# A nanobody on the loops of a DUF5675 protein

The surface covered by this nanobody was mostly loops, with a small piece of helix, and it mixed charged side chains with hydrophobic ones. It belonged to our target, a DUF5675 domain-containing protein.

Target sequence: MVLEIVRFKEIDDMTLGRFVLRDGEREVLKGYTCEPAGPDTTQSGMDRRIPQGQYQIAWHESSKFRARLPLLYNEQVPKSRCILIHAGNTGSNTEGCVLLGSSLGTHGVKDSRAALSALLATVKGQEFIVKIKNEIER

Starting nanobody: QVQLVESGGGLVQAGGSLRLSCVVSGSLFDKYRLGWYRQAPGKQRELVAAIAVDGETNYVDSVKGRFTISKDNAKKTVYLQMNSLKPEDTADYFCNLKDRYGLYGPVWGQGTQVTVSS

The structures and binding effects that follow were all computed, and none has been tested experimentally. Numbering runs sequentially along each chain, without an antibody scheme.

At the start, the nanobody's CDR1, CDR2 and framework met the target between Gln43 and Asp47, while CDR3 reached the area around the target's Lys64 and Phe65. Each mutant was built from, and compared with, the best design so far, which we call the working design.

## Mutant 1

We began with tyrosine 32 to asparagine in CDR1 and alanine 52 to leucine in CDR2. Neither original residue touched the target steadily.

Our calculations indicated that the pair favored complex formation, and it became the working design. Leu52 packed on target Ser44, while Asn32 made no steady contact. Nearby, the binder's Arg33 and Asn58 gained packing on target Gly45 and Gln43, respectively. The longer leucine may have filled empty space, although neither substitution was tested alone.

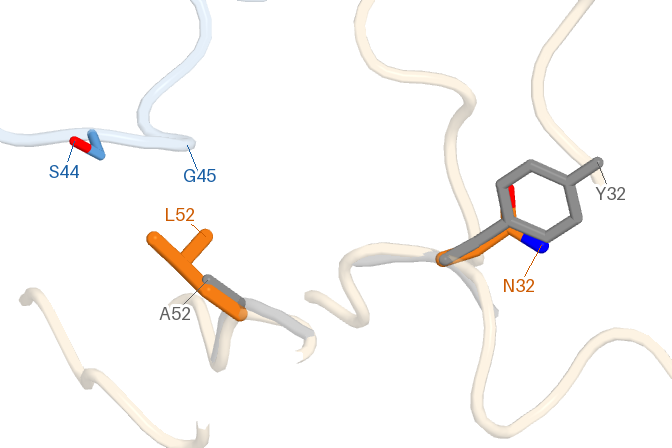
Alanine 52 to leucine and tyrosine 32 to asparagine near target Ser44 and Gly45, with the old binder laid onto the new pose, old side chains gray, new ones orange and target residues blue. The close-ups each come from a single predicted structure, whose polar contacts are dashed; the discussion ignores those that don't recur across predictions.

## Mutant 2

Next came tyrosine 59 to alanine in CDR2, with aspartate 99 to serine and glycine 102 to lysine in CDR3. Tyr59's backbone had hydrogen-bonded to target Gln43, Asp99 had formed a salt bridge with Lys64, and Gly102 had grazed Asn93 and Thr94.

From what the model says, this set likely diminished binding greatly. No reliable pose emerged. Serine could not keep the salt bridge, and lysine may have crowded a spot suited to glycine.

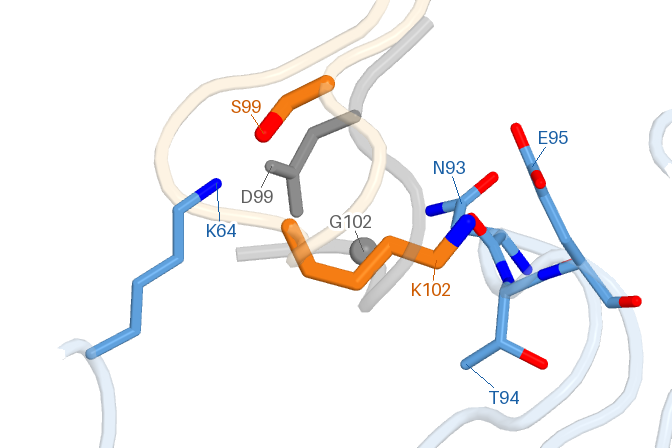
Glycine 102 to lysine and aspartate 99 to serine, overlaid on the earlier pose near target Lys64, Asn93 and Thr94.

## Mutant 3

Lysine 98 to serine and aspartate 99 to leucine neutralized neighboring CDR3 charges. These had paired with the target's Asp47 and Lys64, respectively, and Lys98 had also rested against Asn93.

Should both be adopted, the prediction was that the target would be held far more weakly. The model could not place the binder confidently, plausibly because both salt bridges went at once.

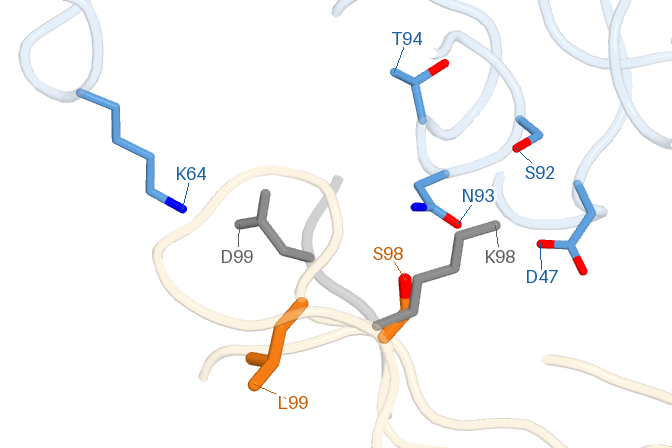
Lysine 98 to serine and aspartate 99 to leucine, overlaid on the earlier pose near target Asp47 and Lys64.

## Mutant 4

Here we had glutamate 56 to serine in CDR2, aspartate 99 to glutamate, and tyrosine 101 to phenylalanine in CDR3. On the target, Glu56 had brushed Ser44, Asp99 had paired with Lys64, and Tyr101 had packed on Lys64, Phe65, Leu84, His86 and Cys97.

By our calculations, the substitutions favored complex formation, and all three entered the working design. Ser56 made no steady contact, Glu99 kept the salt bridge, and Phe101 traded target His86 for Cys82. Shedding a hydroxyl may have suited this largely hydrophobic patch, and glutamate offered longer reach, but their contributions could not be separated.

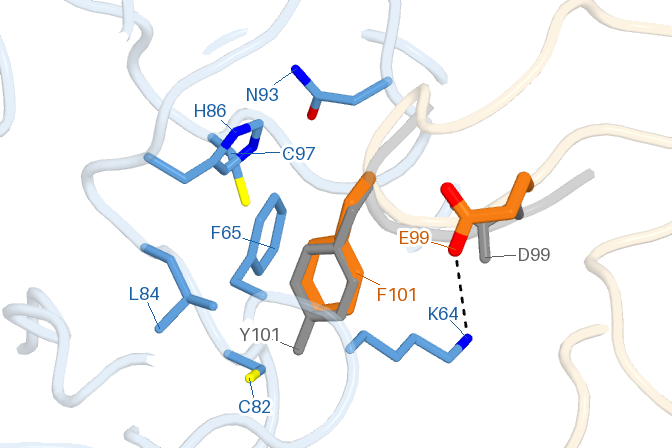
Tyrosine 101 to phenylalanine and aspartate 99 to glutamate beside target Lys64, Phe65, Cys82 and Leu84.

## Mutant 5

Leucine 52 to isoleucine came with glutamate 99 to arginine. Leu52 had by now been lying against target Ser44 and Gly45, and Glu99 had paired with Lys64.

The model said this combination likely cut binding sharply, and it offered no dependable pose. A positive charge facing the target's lysine was the obvious suspect, though isoleucine's branching may also have mattered.

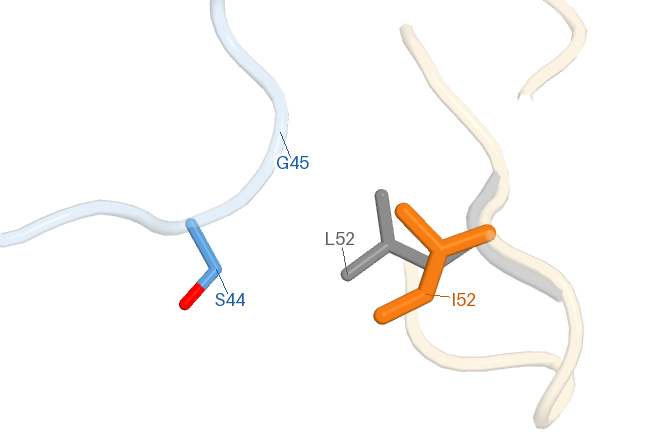
Leucine 52 to isoleucine, overlaid on the earlier pose near target Ser44 and Gly45.

## Mutant 6

This mutant combined arginine 33 to valine in CDR1, glutamate 99 to alanine and phenylalanine 101 to glutamate. Arg33 had engaged the target's Asp47, Thr94 and Gly45 backbone, Glu99 its Lys64, and Phe101 its hydrophobic patch.

With these adopted, the expected hold on the target was much weaker. The complex was left uncertain. Removing salt bridges while putting a charge against nonpolar side chains was probably costly.

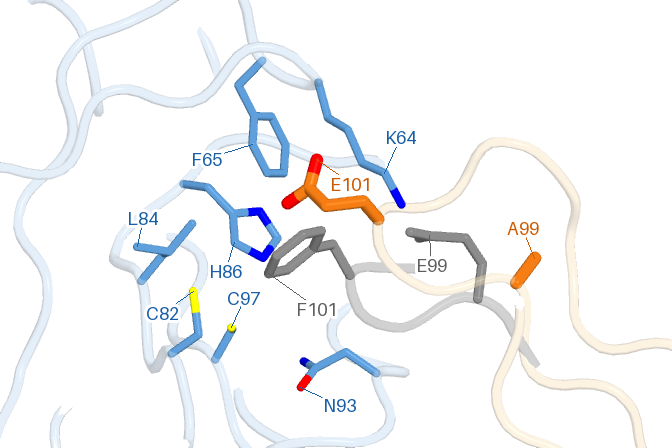
Phenylalanine 101 to glutamate and glutamate 99 to alanine, overlaid on the earlier pose near target Lys64, Phe65 and Leu84.

## Mutant 7

We then examined asparagine 58 to arginine in CDR2 and leucine 103 to isoleucine in CDR3. Asn58 had packed on target Gln43 and Met46 and hydrogen-bonded to Ser44's backbone. Leu103 had leaned on Lys64 and Phe65.

Our calculations indicated that the pair strongly disfavored complex formation. Arg58 bonded to target Ser44, and Ile103 kept leucine's partners. However, the binder's Leu52 lost Ser44, Tyr59 lost Gln43, and Arg100 lost Ser80. The bulky arginine may have displaced its CDR2 neighbors.

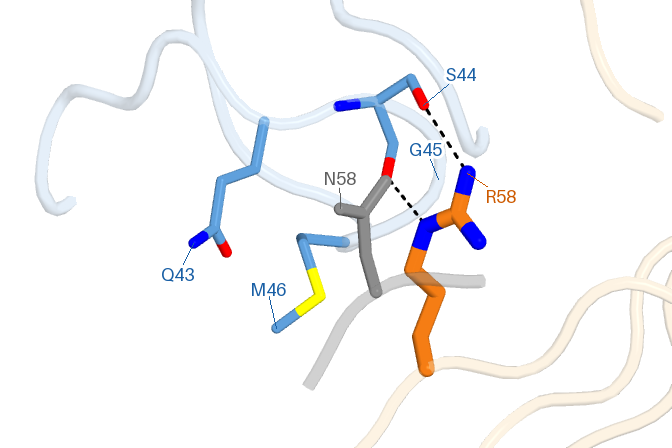
Asparagine 58 to arginine beside target Gln43, Ser44 and Met46.

## Mutant 8

Phenylalanine 101 to arginine and leucine 103 to aspartate replaced two residues that had both packed on the target's Lys64 and Phe65.

According to the model, they likely reduced binding severely. No trustworthy arrangement appeared. Charged groups are expensive to strip of water, and a largely nonpolar surface presumably offered little in return.

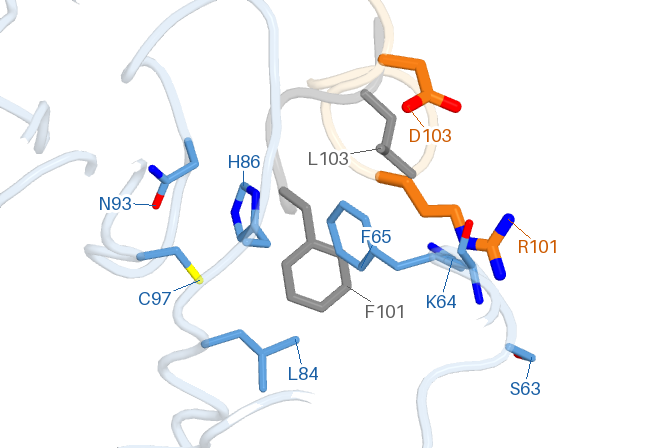
Phenylalanine 101 to arginine and leucine 103 to aspartate, overlaid on the earlier pose near target Lys64, Phe65 and Leu84.

## Mutant 9

Within CDR2 came leucine 52 to lysine, asparagine 58 to histidine and tyrosine 59 to leucine. Together, the old residues had covered the target from Gln43 to Met46.

Were these adopted, the target was predicted to be held far more loosely. The binder found no convincing placement, perhaps because the new shapes and added charge no longer matched that loop.

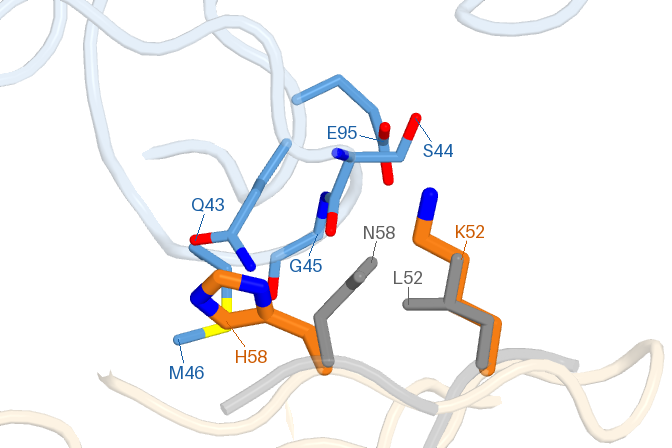
Leucine 52 to lysine and asparagine 58 to histidine, overlaid on the earlier pose near target Gln43 through Met46.

## Mutant 10

Phenylalanine 101 to tyrosine restored the starting residue, alongside leucine 103 to proline. Both positions had pressed on target Lys64 and Phe65.

The calculations had this pair heavily disfavoring complex formation. Tyr101 kept most of the packing and hydrogen-bonded to target Cys82's backbone, but Pro103 only skimmed Ser92. Since tyrosine had served in earlier designs, proline seemed the likelier cause, giving up packing and constraining the loop.

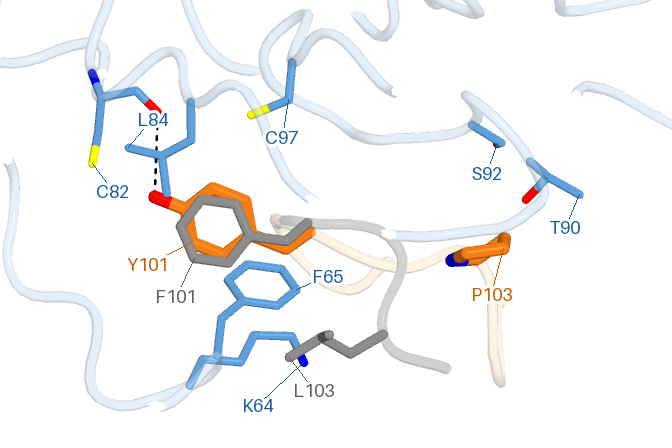
Phenylalanine 101 to tyrosine and leucine 103 to proline near target Phe65, Cys82 and Ser92.

## Mutant 11

Arginine 33 to leucine, asparagine 58 to threonine and lysine 98 to arginine came together. Arg33 and Lys98 had both formed salt bridges with target Asp47, Lys98 also touching Ser92 through Thr94. Asn58 had sat on the Gln43 loop.

From what the model says, binding likely fell steeply. Leu33 packed on target Glu95, Thr58 bonded to Gln43, and Arg98 turned to Glu95 and Gly45. Target Asp47 lost both salt bridges and its hydrogen bond from framework Tyr37, which the new contacts apparently could not offset.

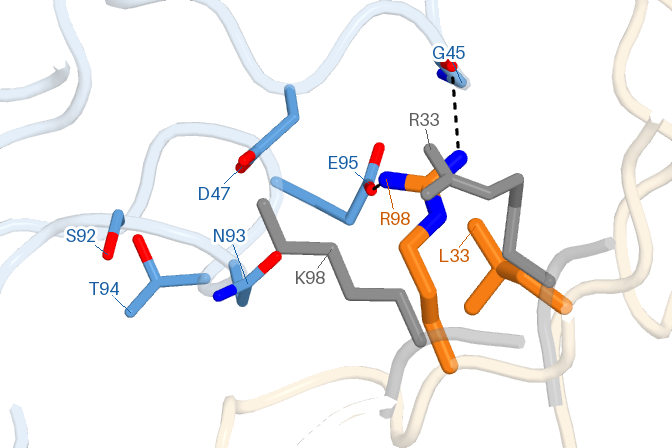
Lysine 98 to arginine and arginine 33 to leucine near target Gly45, Asp47 and Glu95.

## Mutant 12

Leucine 52 to isoleucine returned, now with arginine 100 to glycine in CDR3. Leu52 had touched target Ser44 and Gly45. Arg100 had bonded to the backbones of Ser80, Arg81 and Thr94 and formed a salt bridge with Glu95.

Should these be adopted, the modeled grip would be much weaker. No pose was credible. Glycine removed the side chain's bonds and probably loosened CDR3, while isoleucine's share remained unknown.

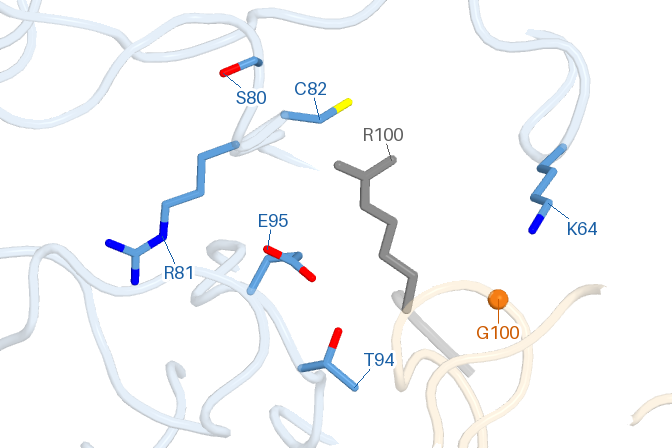
Arginine 100 to glycine, overlaid on the earlier pose near target Ser80, Arg81 and Glu95.

## Mutant 13

Tyrosine 59 to phenylalanine accompanied leucine 103 to tyrosine. Tyr59 had held target Gln43 through its backbone, and Leu103 had rested on Lys64 and Phe65.

Our calculations indicated that complex formation was greatly disfavored. Tyr103 retained that packing and added a backbone bond to target Asn89, but Phe59 merely brushed Met46, and the binder's Leu52, Asn58 and Arg100 each lost a contact. The larger ring may have shifted the binder, though the contacts did not settle the cause.

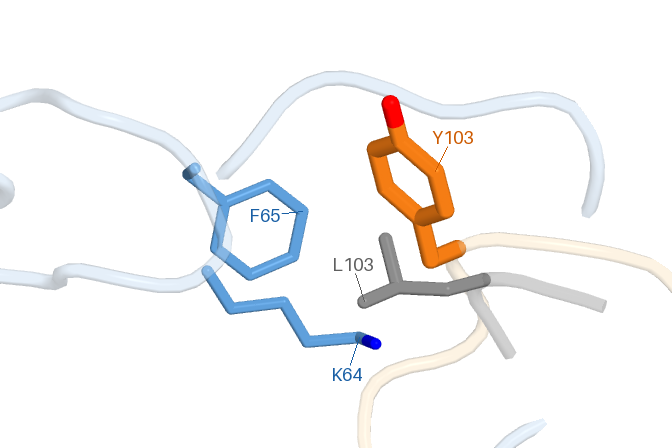
Leucine 103 to tyrosine beside target Lys64 and Phe65.

## Mutant 14

Next were asparagine 58 to threonine, tyrosine 59 to serine and leucine 103 to phenylalanine. The CDR2 pair had gripped the target's Gln43 loop, and Leu103 had met Lys64 and Phe65.

The model suggested that these likely diminished binding drastically. Without a secure pose, we could only infer that reshaping both CDR2 residues upset their fit.

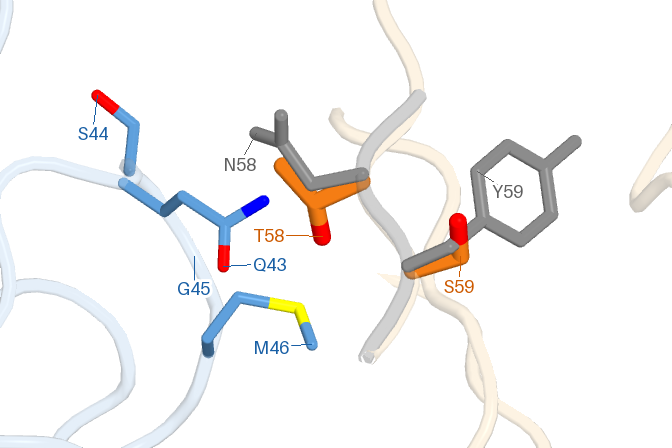
Asparagine 58 to threonine and tyrosine 59 to serine, overlaid on the earlier pose near target Gln43, Ser44 and Met46.

## Mutant 15

Arginine 100 to isoleucine was paired with leucine 103 to phenylalanine. Arg100 had linked target Ser80, Arg81, Thr94 and Glu95, while Leu103 had packed on Lys64 and Phe65.

If both were adopted, the target was expected to be held more weakly. Phe103 kept its predecessor's partners, but Ile100 retained only the backbone bond to target Thr94. Losing arginine's polar contacts plausibly explained the decline, and the milder drop suggested that phenylalanine alone did not account for mutant 14.

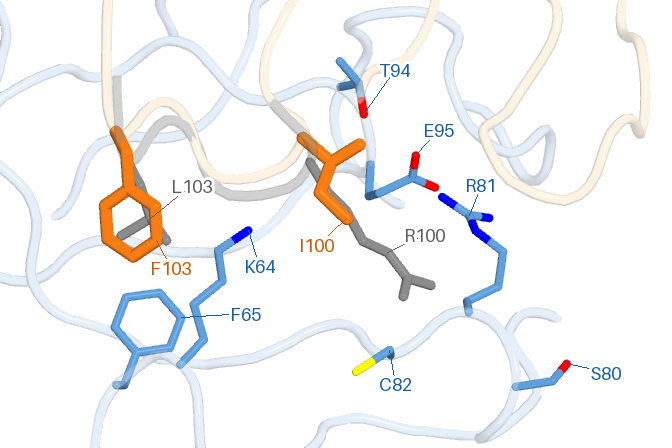
Arginine 100 to isoleucine and leucine 103 to phenylalanine near target Lys64, Phe65, Arg81 and Glu95.

## Mutant 16

This mutant carried tyrosine 59 to phenylalanine, lysine 98 to leucine and phenylalanine 101 to methionine. The old residues had engaged the target's Gln43, Asp47 and hydrophobic patch, respectively.

Our calculations indicated that they strongly disfavored complex formation, leaving the pose unresolved. Leucine could not pair with target Asp47, and flexible methionine may have packed less well than a flat ring.

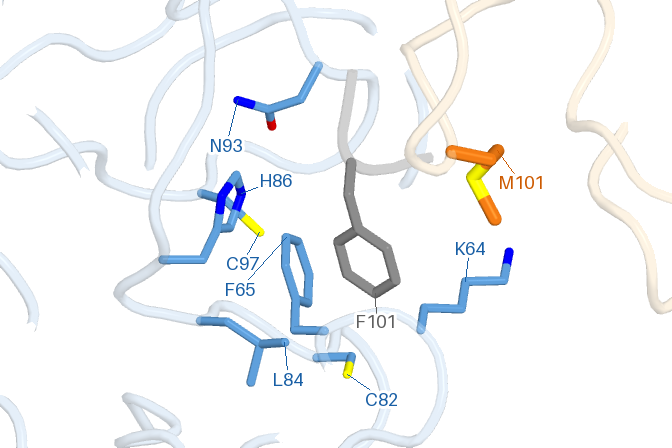
Phenylalanine 101 to methionine, overlaid on the earlier pose near target Phe65, Cys82, Leu84 and Cys97.

## What the predictions favored

The best design overall was mutant 4, carrying Asn32, Leu52, Ser56, Glu99 and Phe101. Its predicted binding was far better than the start's, with moderate confidence in the interface.

Final nanobody: QVQLVESGGGLVQAGGSLRLSCVVSGSLFDKNRLGWYRQAPGKQRELVAAILVDGSTNYVDSVKGRFTISKDNAKKTVYLQMNSLKPEDTADYFCNLKERFGLYGPVWGQGTQVTVSS

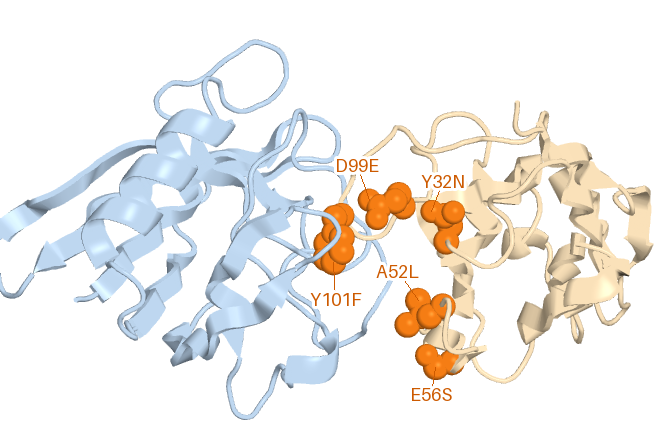
The final complex, with the target pale blue, the binder pale orange and side chains differing from the start as orange spheres.

Because substitutions always came in groups, each preference was an inference. The predictions favored matched charges: binder Arg33 and Lys98, supported by Tyr37, at target Asp47; an acid at 99 facing Lys64; and Arg100 reaching Glu95 and the Ser80 and Arg81 backbone. They favored an aromatic ring at binder position 101 against the target's Phe65, Cys82, Leu84 and Cys97, with Leu103 alongside. Along the target's Gln43 to Met46 loop, they favored the binder's Leu52, Asn58 and Tyr59, with framework Leu47 on Met46.

The models argued against breaking those salt bridges, putting charges at 101 or 103, placing proline at 103, or reshaping 58 and 59. Even mutants that gained hydrogen bonds fared worse in prediction when established contacts slipped elsewhere.